# Side-chain swaps in an antibody Fv against ubiquitin-conjugating enzyme E2 2

The target is eukaryotic ubiquitin-conjugating enzyme E2 2, a member of the family that carries activated ubiquitin on its way to other proteins.

Target sequence: MLFCCRNAVIIGPADTPFEDGTFRLVMHFEEQYPNKPPGVKFISQMFHPNVYGTGELCLDILQNRWSPTYDVAAILTSIQSLLNDPNTSSPANVEASNLYKDNRREYTKRVRETVEKSWDD

The binder is an antibody Fv with a heavy chain (HC) and a light chain (LC). Residues are numbered sequentially along each chain shown, without an antibody numbering scheme.

Starting sequences: VH: EVQLVQSGAEVKKPGSSVKVSCKASGYTFSRAKIHWVRQAPGQGLEWIGEIFIEFNIIKYNQKFKDRATLTVDKSTSTAYMELSSLRSEDTAVYYCARYYLSRSIPGLAVWGQGTLVTVSS VL: DIQMTQSPSSVSASVGDRVTITCKASQSIYYPFAWYQQKPGKSPKLLIYKFSNSHSGVPSRFSDSGSGTDFTLTISSLQPEDFATYFCQQLSGGNSTFGGGTKVEIK

The site on the target has two parts. A stretch of strand and loop presents Val9, Ile11 and Thr22 alongside the acidic Glu19 and Asp20. A helical stretch presents Thr108, Arg112, Trp119 and the acidic Glu116 and Asp120.

Every structure and binding outcome here comes from computation, with nothing measured. Each variant is made from, and compared with, the best design so far, called the parent.

1. For the binder carrying HC R31K, predicted association with the target is on par with the parent's. In CDR-H1, Arg31 hydrogen-bonds to the backbone of target Trp119, whereas the shorter lysine only grazes that residue. The swap keeps the positive charge, and losing the bond appears to cost little. The parent stays.

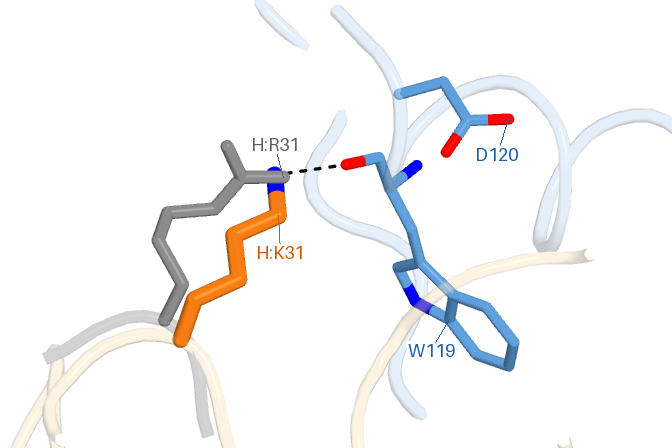
HC R31K near target Trp119 and Asp120, with the old side chain gray, the new one orange and target residues blue. In every panel, a dashed line is a polar contact in that particular model; the discussion ignores those that don't recur across predictions.

2. After HC R31M, LC G93K and LC G94Y, the binder is expected to hold the target far more loosely than the parent does. In the parent's CDR-L3, the Gly93 backbone hydrogen-bonds to target Glu19, and Gly94 brushes target Ala14 and Asp15. The variant cannot be placed reliably, so its contacts are unknown. Bulky replacements for glycine may distort the loop, and methionine removes the charge at HC position 31, but no single swap can be blamed. None is kept.

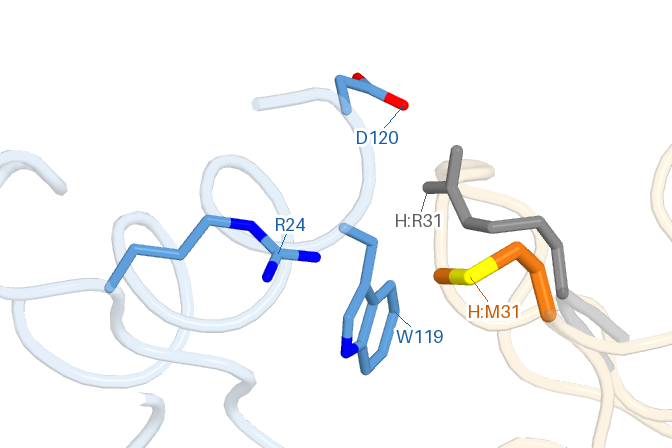
HC R31M, overlaid on the parent's pose, with target Arg24, Trp119 and Asp120.

3. HC E54G is predicted to be a possible neutral swap for affinity. Neither glutamate nor glycine at this CDR-H2 position keeps a lasting contact with the target. Elsewhere, HC Arg103 gains a backbone hydrogen bond with target Asp120, while LC Tyr31 stops resting against target Thr16. Contacts can shift without moving the overall result, and the parent is retained.

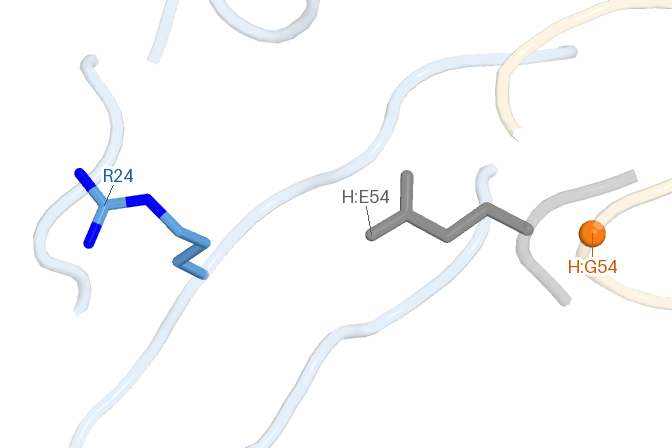
HC E54G with target Arg24.

4. For modelled binding, the combination of HC R31K, HC F55Y and LC Y30D is beneficial. HC Lys31 hydrogen-bonds to the target Trp119 backbone, as arginine does. In CDR-H2, Tyr55 covers target Val9, Ile11 and Thr22 just as phenylalanine does, and in CDR-L1, Asp30 takes over tyrosine's contact with target Thr108. These unchanged partners do not explain the gain. R31K alone is neutral in variant 1, which suggests a role for the other swaps without separating them. This variant becomes the parent.

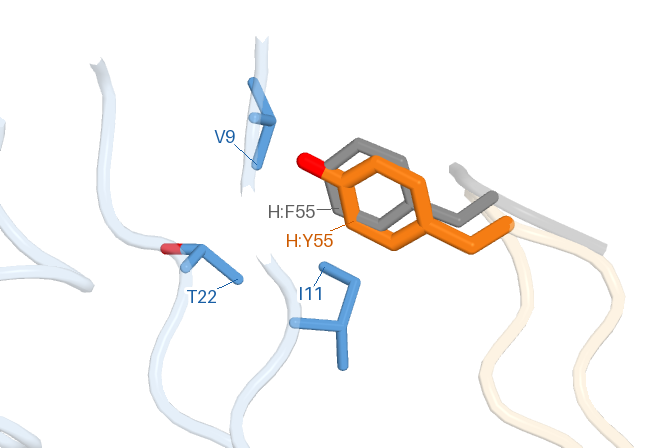
HC F55Y with target Val9, Ile11 and Thr22.

5. With HC I57L in place, computed binding is about the same as the parent's. Both isoleucine and leucine at this CDR-H2 position lie against target Ile11. They share size and hydrophobicity, so the contact seems indifferent to where the side chain branches. HC Ile57 stays.

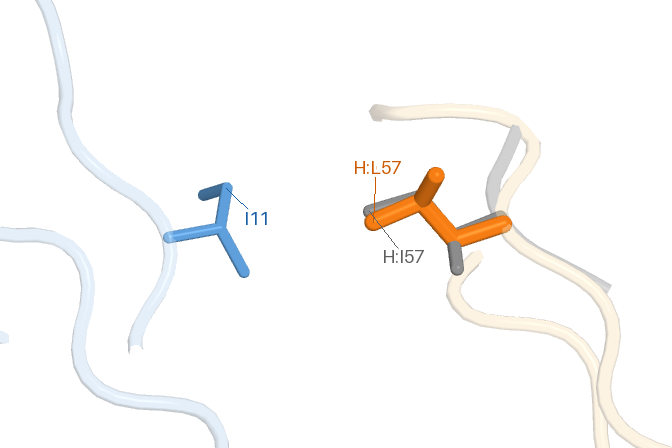
HC I57L with target Ile11.

6. For the binder carrying HC F52H, predicted association is level with the parent's. Phe52 in CDR-H2 sits against target Thr22, while histidine only skims target Asp20. HC Tyr55 also loses its contact with target Thr22, and HC Glu50 comes close to the similarly charged target Glu19. These changes look unfavorable, so the contacts do not account for the even result. Keeping a flat aromatic ring may be enough. The swap is not carried forward.

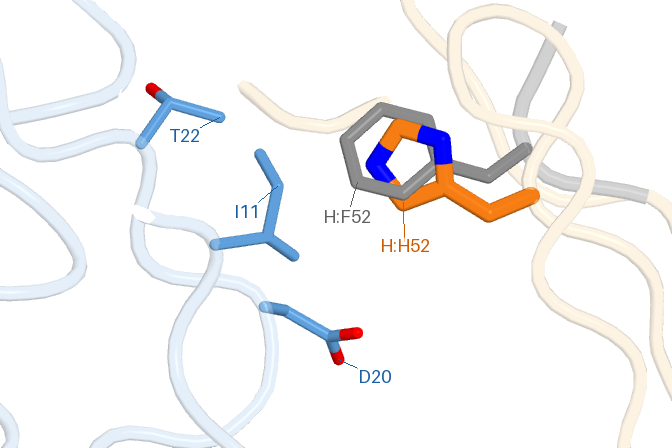
HC F52H with target Ile11, Asp20 and Thr22.

7. After HC F52W, the binder is predicted to hold the target more tightly than the parent does. Where phenylalanine meets target Thr22, the larger indole also reaches Ile11 and Asp20. LC Phe51 gains a contact with target Glu116. In exchange, HC Lys33 no longer packs against target Asp20, LC Asp30 eases off target Thr108, and LC Tyr31 loses its hydrogen bond to the target Thr16 backbone. Broader coverage of the strand surface plausibly outweighs these losses. This is the new parent.

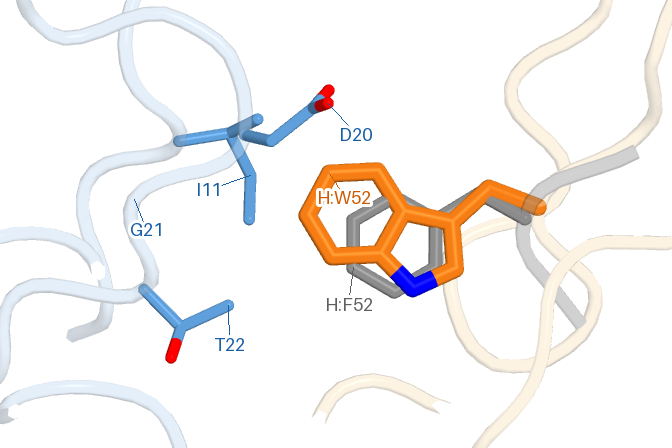
HC F52W with target Ile11, Asp20, Gly21 and Thr22.

8. The prediction for LC N95S is that affinity may be unchanged. Neither polar side chain at this CDR-L3 position engages the target steadily. LC Tyr31 recovers its hydrogen bond to the target Thr16 backbone, but that bond alone seems to add little. The parent stays.

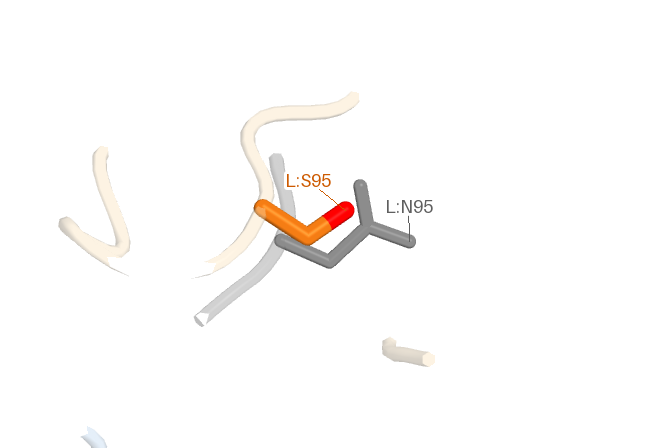
LC N95S, with no target residue close enough to be drawn.

9. For predicted binding, LC P32G is beneficial. Pro32 in CDR-L1 only grazes target Arg112, and glycine has no lasting contact at all, so look at its neighbor. LC Tyr31 now lies against target Glu19, hydrogen-bonds to it and regains its bond to the target Thr16 backbone, although LC Phe51 loses contact with target Arg112. Proline restricts a backbone and glycine frees it, so the swap probably lets the tyrosine settle into a better position. The variant becomes the parent.

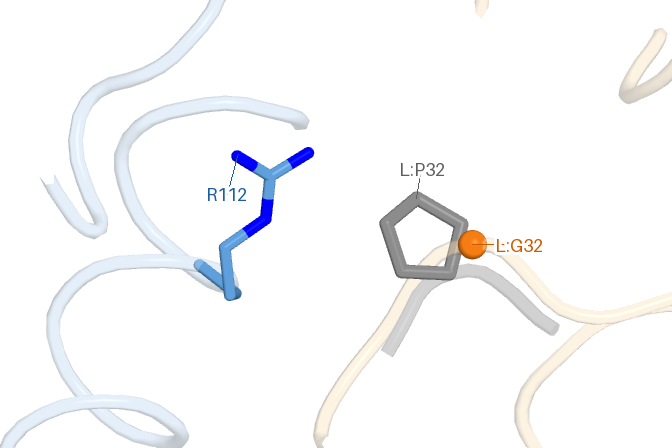
LC P32G with target Arg112.

10. With HC L101F, LC K50P and LC G94A in place, modelled binding is weaker than the parent's. In CDR-H3, phenylalanine keeps leucine's contact with target Trp119, and LC Ala94 trades a light touch on target Ala14 for one on Asp15. In CDR-L2, proline removes the salt bridge from Lys50 to target Glu116. LC Phe51 regains target Arg112, but HC Tyr55 loses target Val9 and LC Tyr31 loses its bond to target Thr16. The missing salt bridge is a plausible cause, though it is not tested alone. All three swaps are dropped.

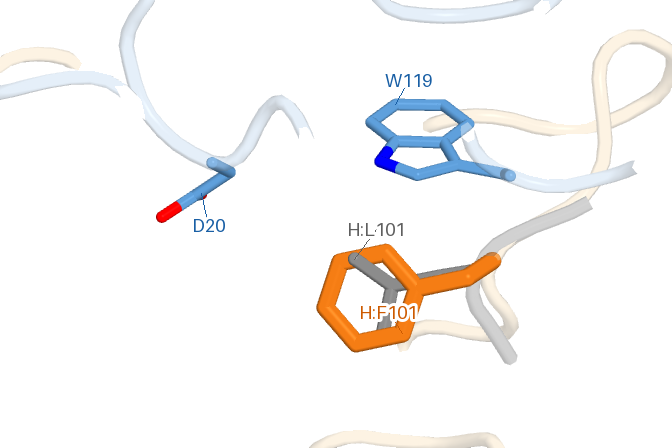
HC L101F with target Asp20 and Trp119.

11. For the binder carrying HC K33H, HC Y55T and LC Y31W, predicted association is strongly disfavored relative to the parent. No dependable complex emerges, so we can only reason from what is replaced. HC Lys33 in CDR-H1 forms a salt bridge with target Asp20, which a mostly neutral histidine would struggle to keep. Threonine offers less surface than HC Tyr55, and tryptophan lacks the hydroxyl of LC Tyr31 and needs more room. Any of these could matter, and the parent stands.

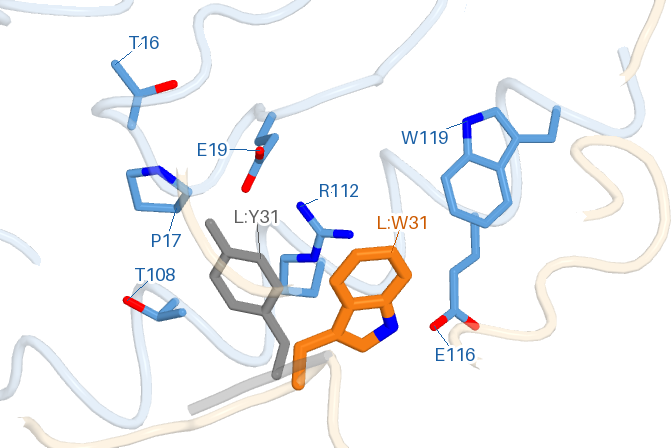
LC Y31W, overlaid on the parent's pose, with target residues including Thr16, Glu19, Thr108 and Arg112.

12. After HC K33R, LC D30E and LC Y31G, the binder is expected to hold on far more loosely than the parent does. HC Arg33 preserves the salt bridge to target Asp20, and LC Glu30 gains a backbone hydrogen bond with target Arg112. LC Gly31, however, merely brushes that arginine, giving up tyrosine's hydrogen bonds and its packing against target Glu19, Thr108 and Arg112. HC Lys59 also loses its salt bridge to target Glu19. New contacts from LC Phe51 to the target helix do not compensate. Removing the tyrosine is the likeliest cause, but the swaps are not separated, and none is kept.

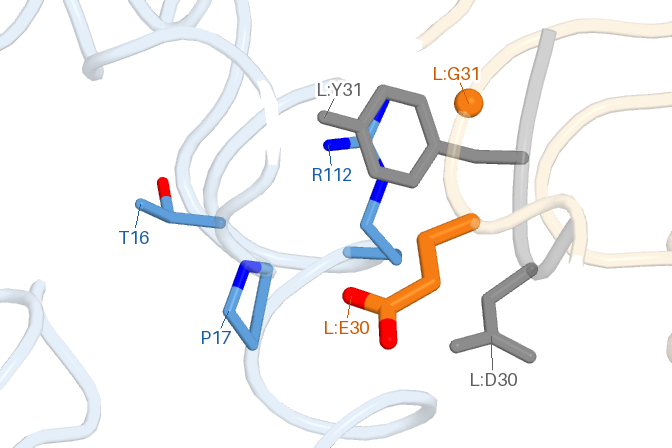
LC Y31G and LC D30E with target Thr16, Pro17 and Arg112, with the parent overlaid on the variant's pose.

13. The prediction for HC W52K flags a possible large loss of affinity. Tryptophan spans target Ile11, Asp20 and Thr22, whereas the lysine variant has no trustworthy placement. A positive charge near target Asp20 might look attractive, but a thin, flexible chain probably cannot replace a broad ring. HC Trp52 stays.

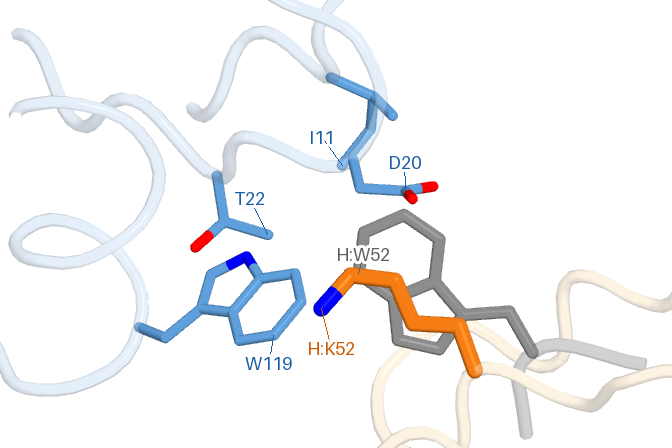
HC W52K with target Ile11, Asp20, Thr22 and Trp119.

14. For computed binding, HC S102G is inconsequential. Ser102 in CDR-H3 hydrogen-bonds to target Asp120, while glycine only skims target Trp119 and Asp120. Elsewhere, HC Arg103 loses contact with target Glu116, LC Asp30 settles against target Thr108, and HC Glu50 moves away from the like charge of target Asp20. The serine's bond may be dispensable, or these shifts may offset it. The parent is retained.

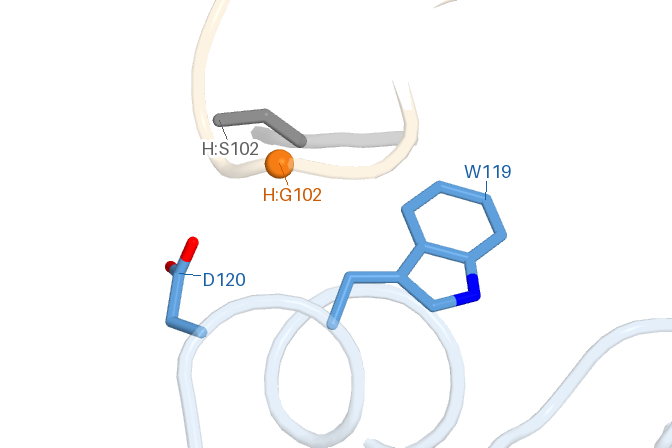
HC S102G with target Trp119 and Asp120.

15. With HC L101K in place, predicted binding is far weaker than the parent's. Leucine rests against target Trp119, but lysine finds no steady partner, and HC Arg103 loses its contact with target Glu116. Phenylalanine keeps the tryptophan contact in variant 10, so this spot appears to need a hydrophobic side chain despite the acidic residues nearby. Burying a charge against the ring would mean stripping away its water. The swap is dropped.

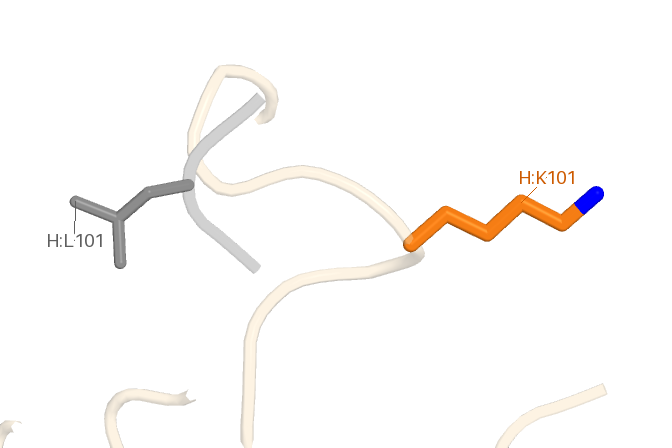
HC L101K, with the parent overlaid on the variant's pose and no target residue close enough to be drawn.

16. For the binder carrying HC W52L, modelled association is heavily disfavored relative to the parent. The variant yields no reliable arrangement in which to check the former contacts with target Ile11, Asp20 and Thr22. Leucine is hydrophobic but smaller and branched, which suggests that hydrophobicity alone is insufficient here. The parent stays.

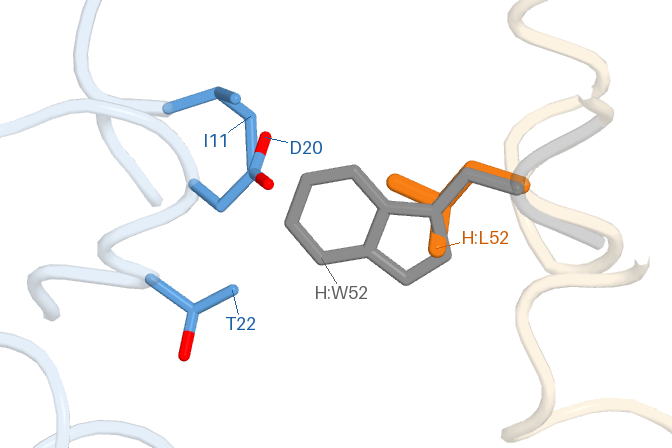
HC W52L, overlaid on the parent's pose, with target Ile11, Asp20 and Thr22.

17. After HC W52N, the binder is predicted to hold the target more loosely than the parent does. Asparagine keeps none of tryptophan's contacts, HC Tyr55 slips off target Val9, and LC Tyr31 stops packing against target Glu19. HC Lys33 and Leu101 move against target Asp20 without making up the difference. The result fits a preference for an aromatic ring, although the contacts do not explain why asparagine costs less than leucine or lysine. The swap is not kept.

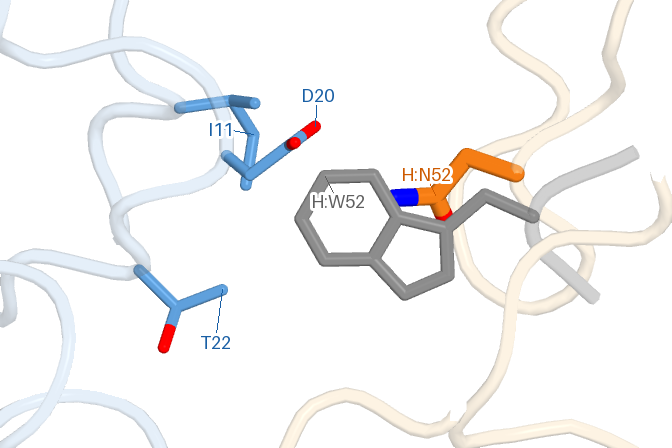
HC W52N with target Ile11, Asp20 and Thr22.

The best design overall is variant 9, which carries HC R31K, F52W and F55Y with LC Y30D and P32G. Its predicted binding is far better than the starting design's, and its interface is modelled with moderate confidence.

Final sequences: VH: EVQLVQSGAEVKKPGSSVKVSCKASGYTFSKAKIHWVRQAPGQGLEWIGEIWIEYNIIKYNQKFKDRATLTVDKSTSTAYMELSSLRSEDTAVYYCARYYLSRSIPGLAVWGQGTLVTVSS VL: DIQMTQSPSSVSASVGDRVTITCKASQSIDYGFAWYQQKPGKSPKLLIYKFSNSHSGVPSRFSDSGSGTDFTLTISSLQPEDFATYFCQQLSGGNSTFGGGTKVEIK

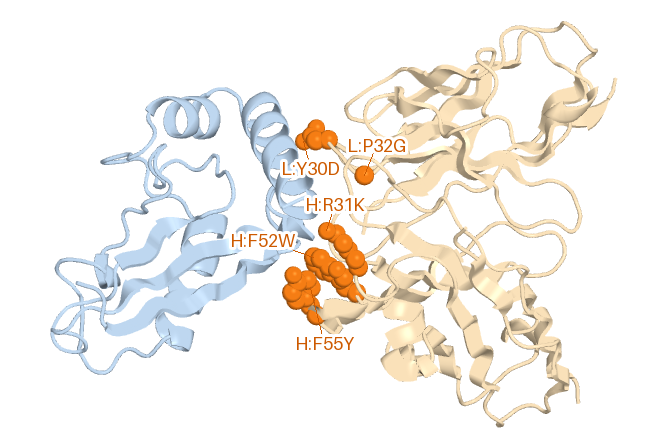
The whole final complex, with the target pale blue, the binder pale orange and side chains that differ from the start as orange spheres.

Against this target, the predictions favor aromatic cover over the strand surface at Val9, Ile11 and Thr22. Tryptophan is the best residue tried at HC position 52, accompanied by HC Tyr55 and either isoleucine or leucine at HC position 57. They also favor a hydrophobic residue, here HC Leu101, against target Trp119. LC Tyr31 links target Thr16 and Glu19 to the helix, and appears to do so best with a flexible glycine at LC position 32.

Around these contacts, the favored design meets the target's acids with positive charges: HC Lys33 with Asp20, HC Lys59 with Glu19 and Asp20, HC Arg103 with Asp120, and LC Lys50 with Glu116. None of these pairings is tested alone. The single swaps tried at HC positions 31, 54 and 102 and LC position 95 make little predicted difference.

The predictions argue most directly against non-aromatic residues at HC position 52 and lysine at HC position 101. With less certainty, because the swaps come in groups, they also discourage replacing LC Tyr31, shrinking HC Tyr55, removing the charge at HC Lys33 or LC Lys50, and putting bulky side chains in place of LC Gly93 and Gly94.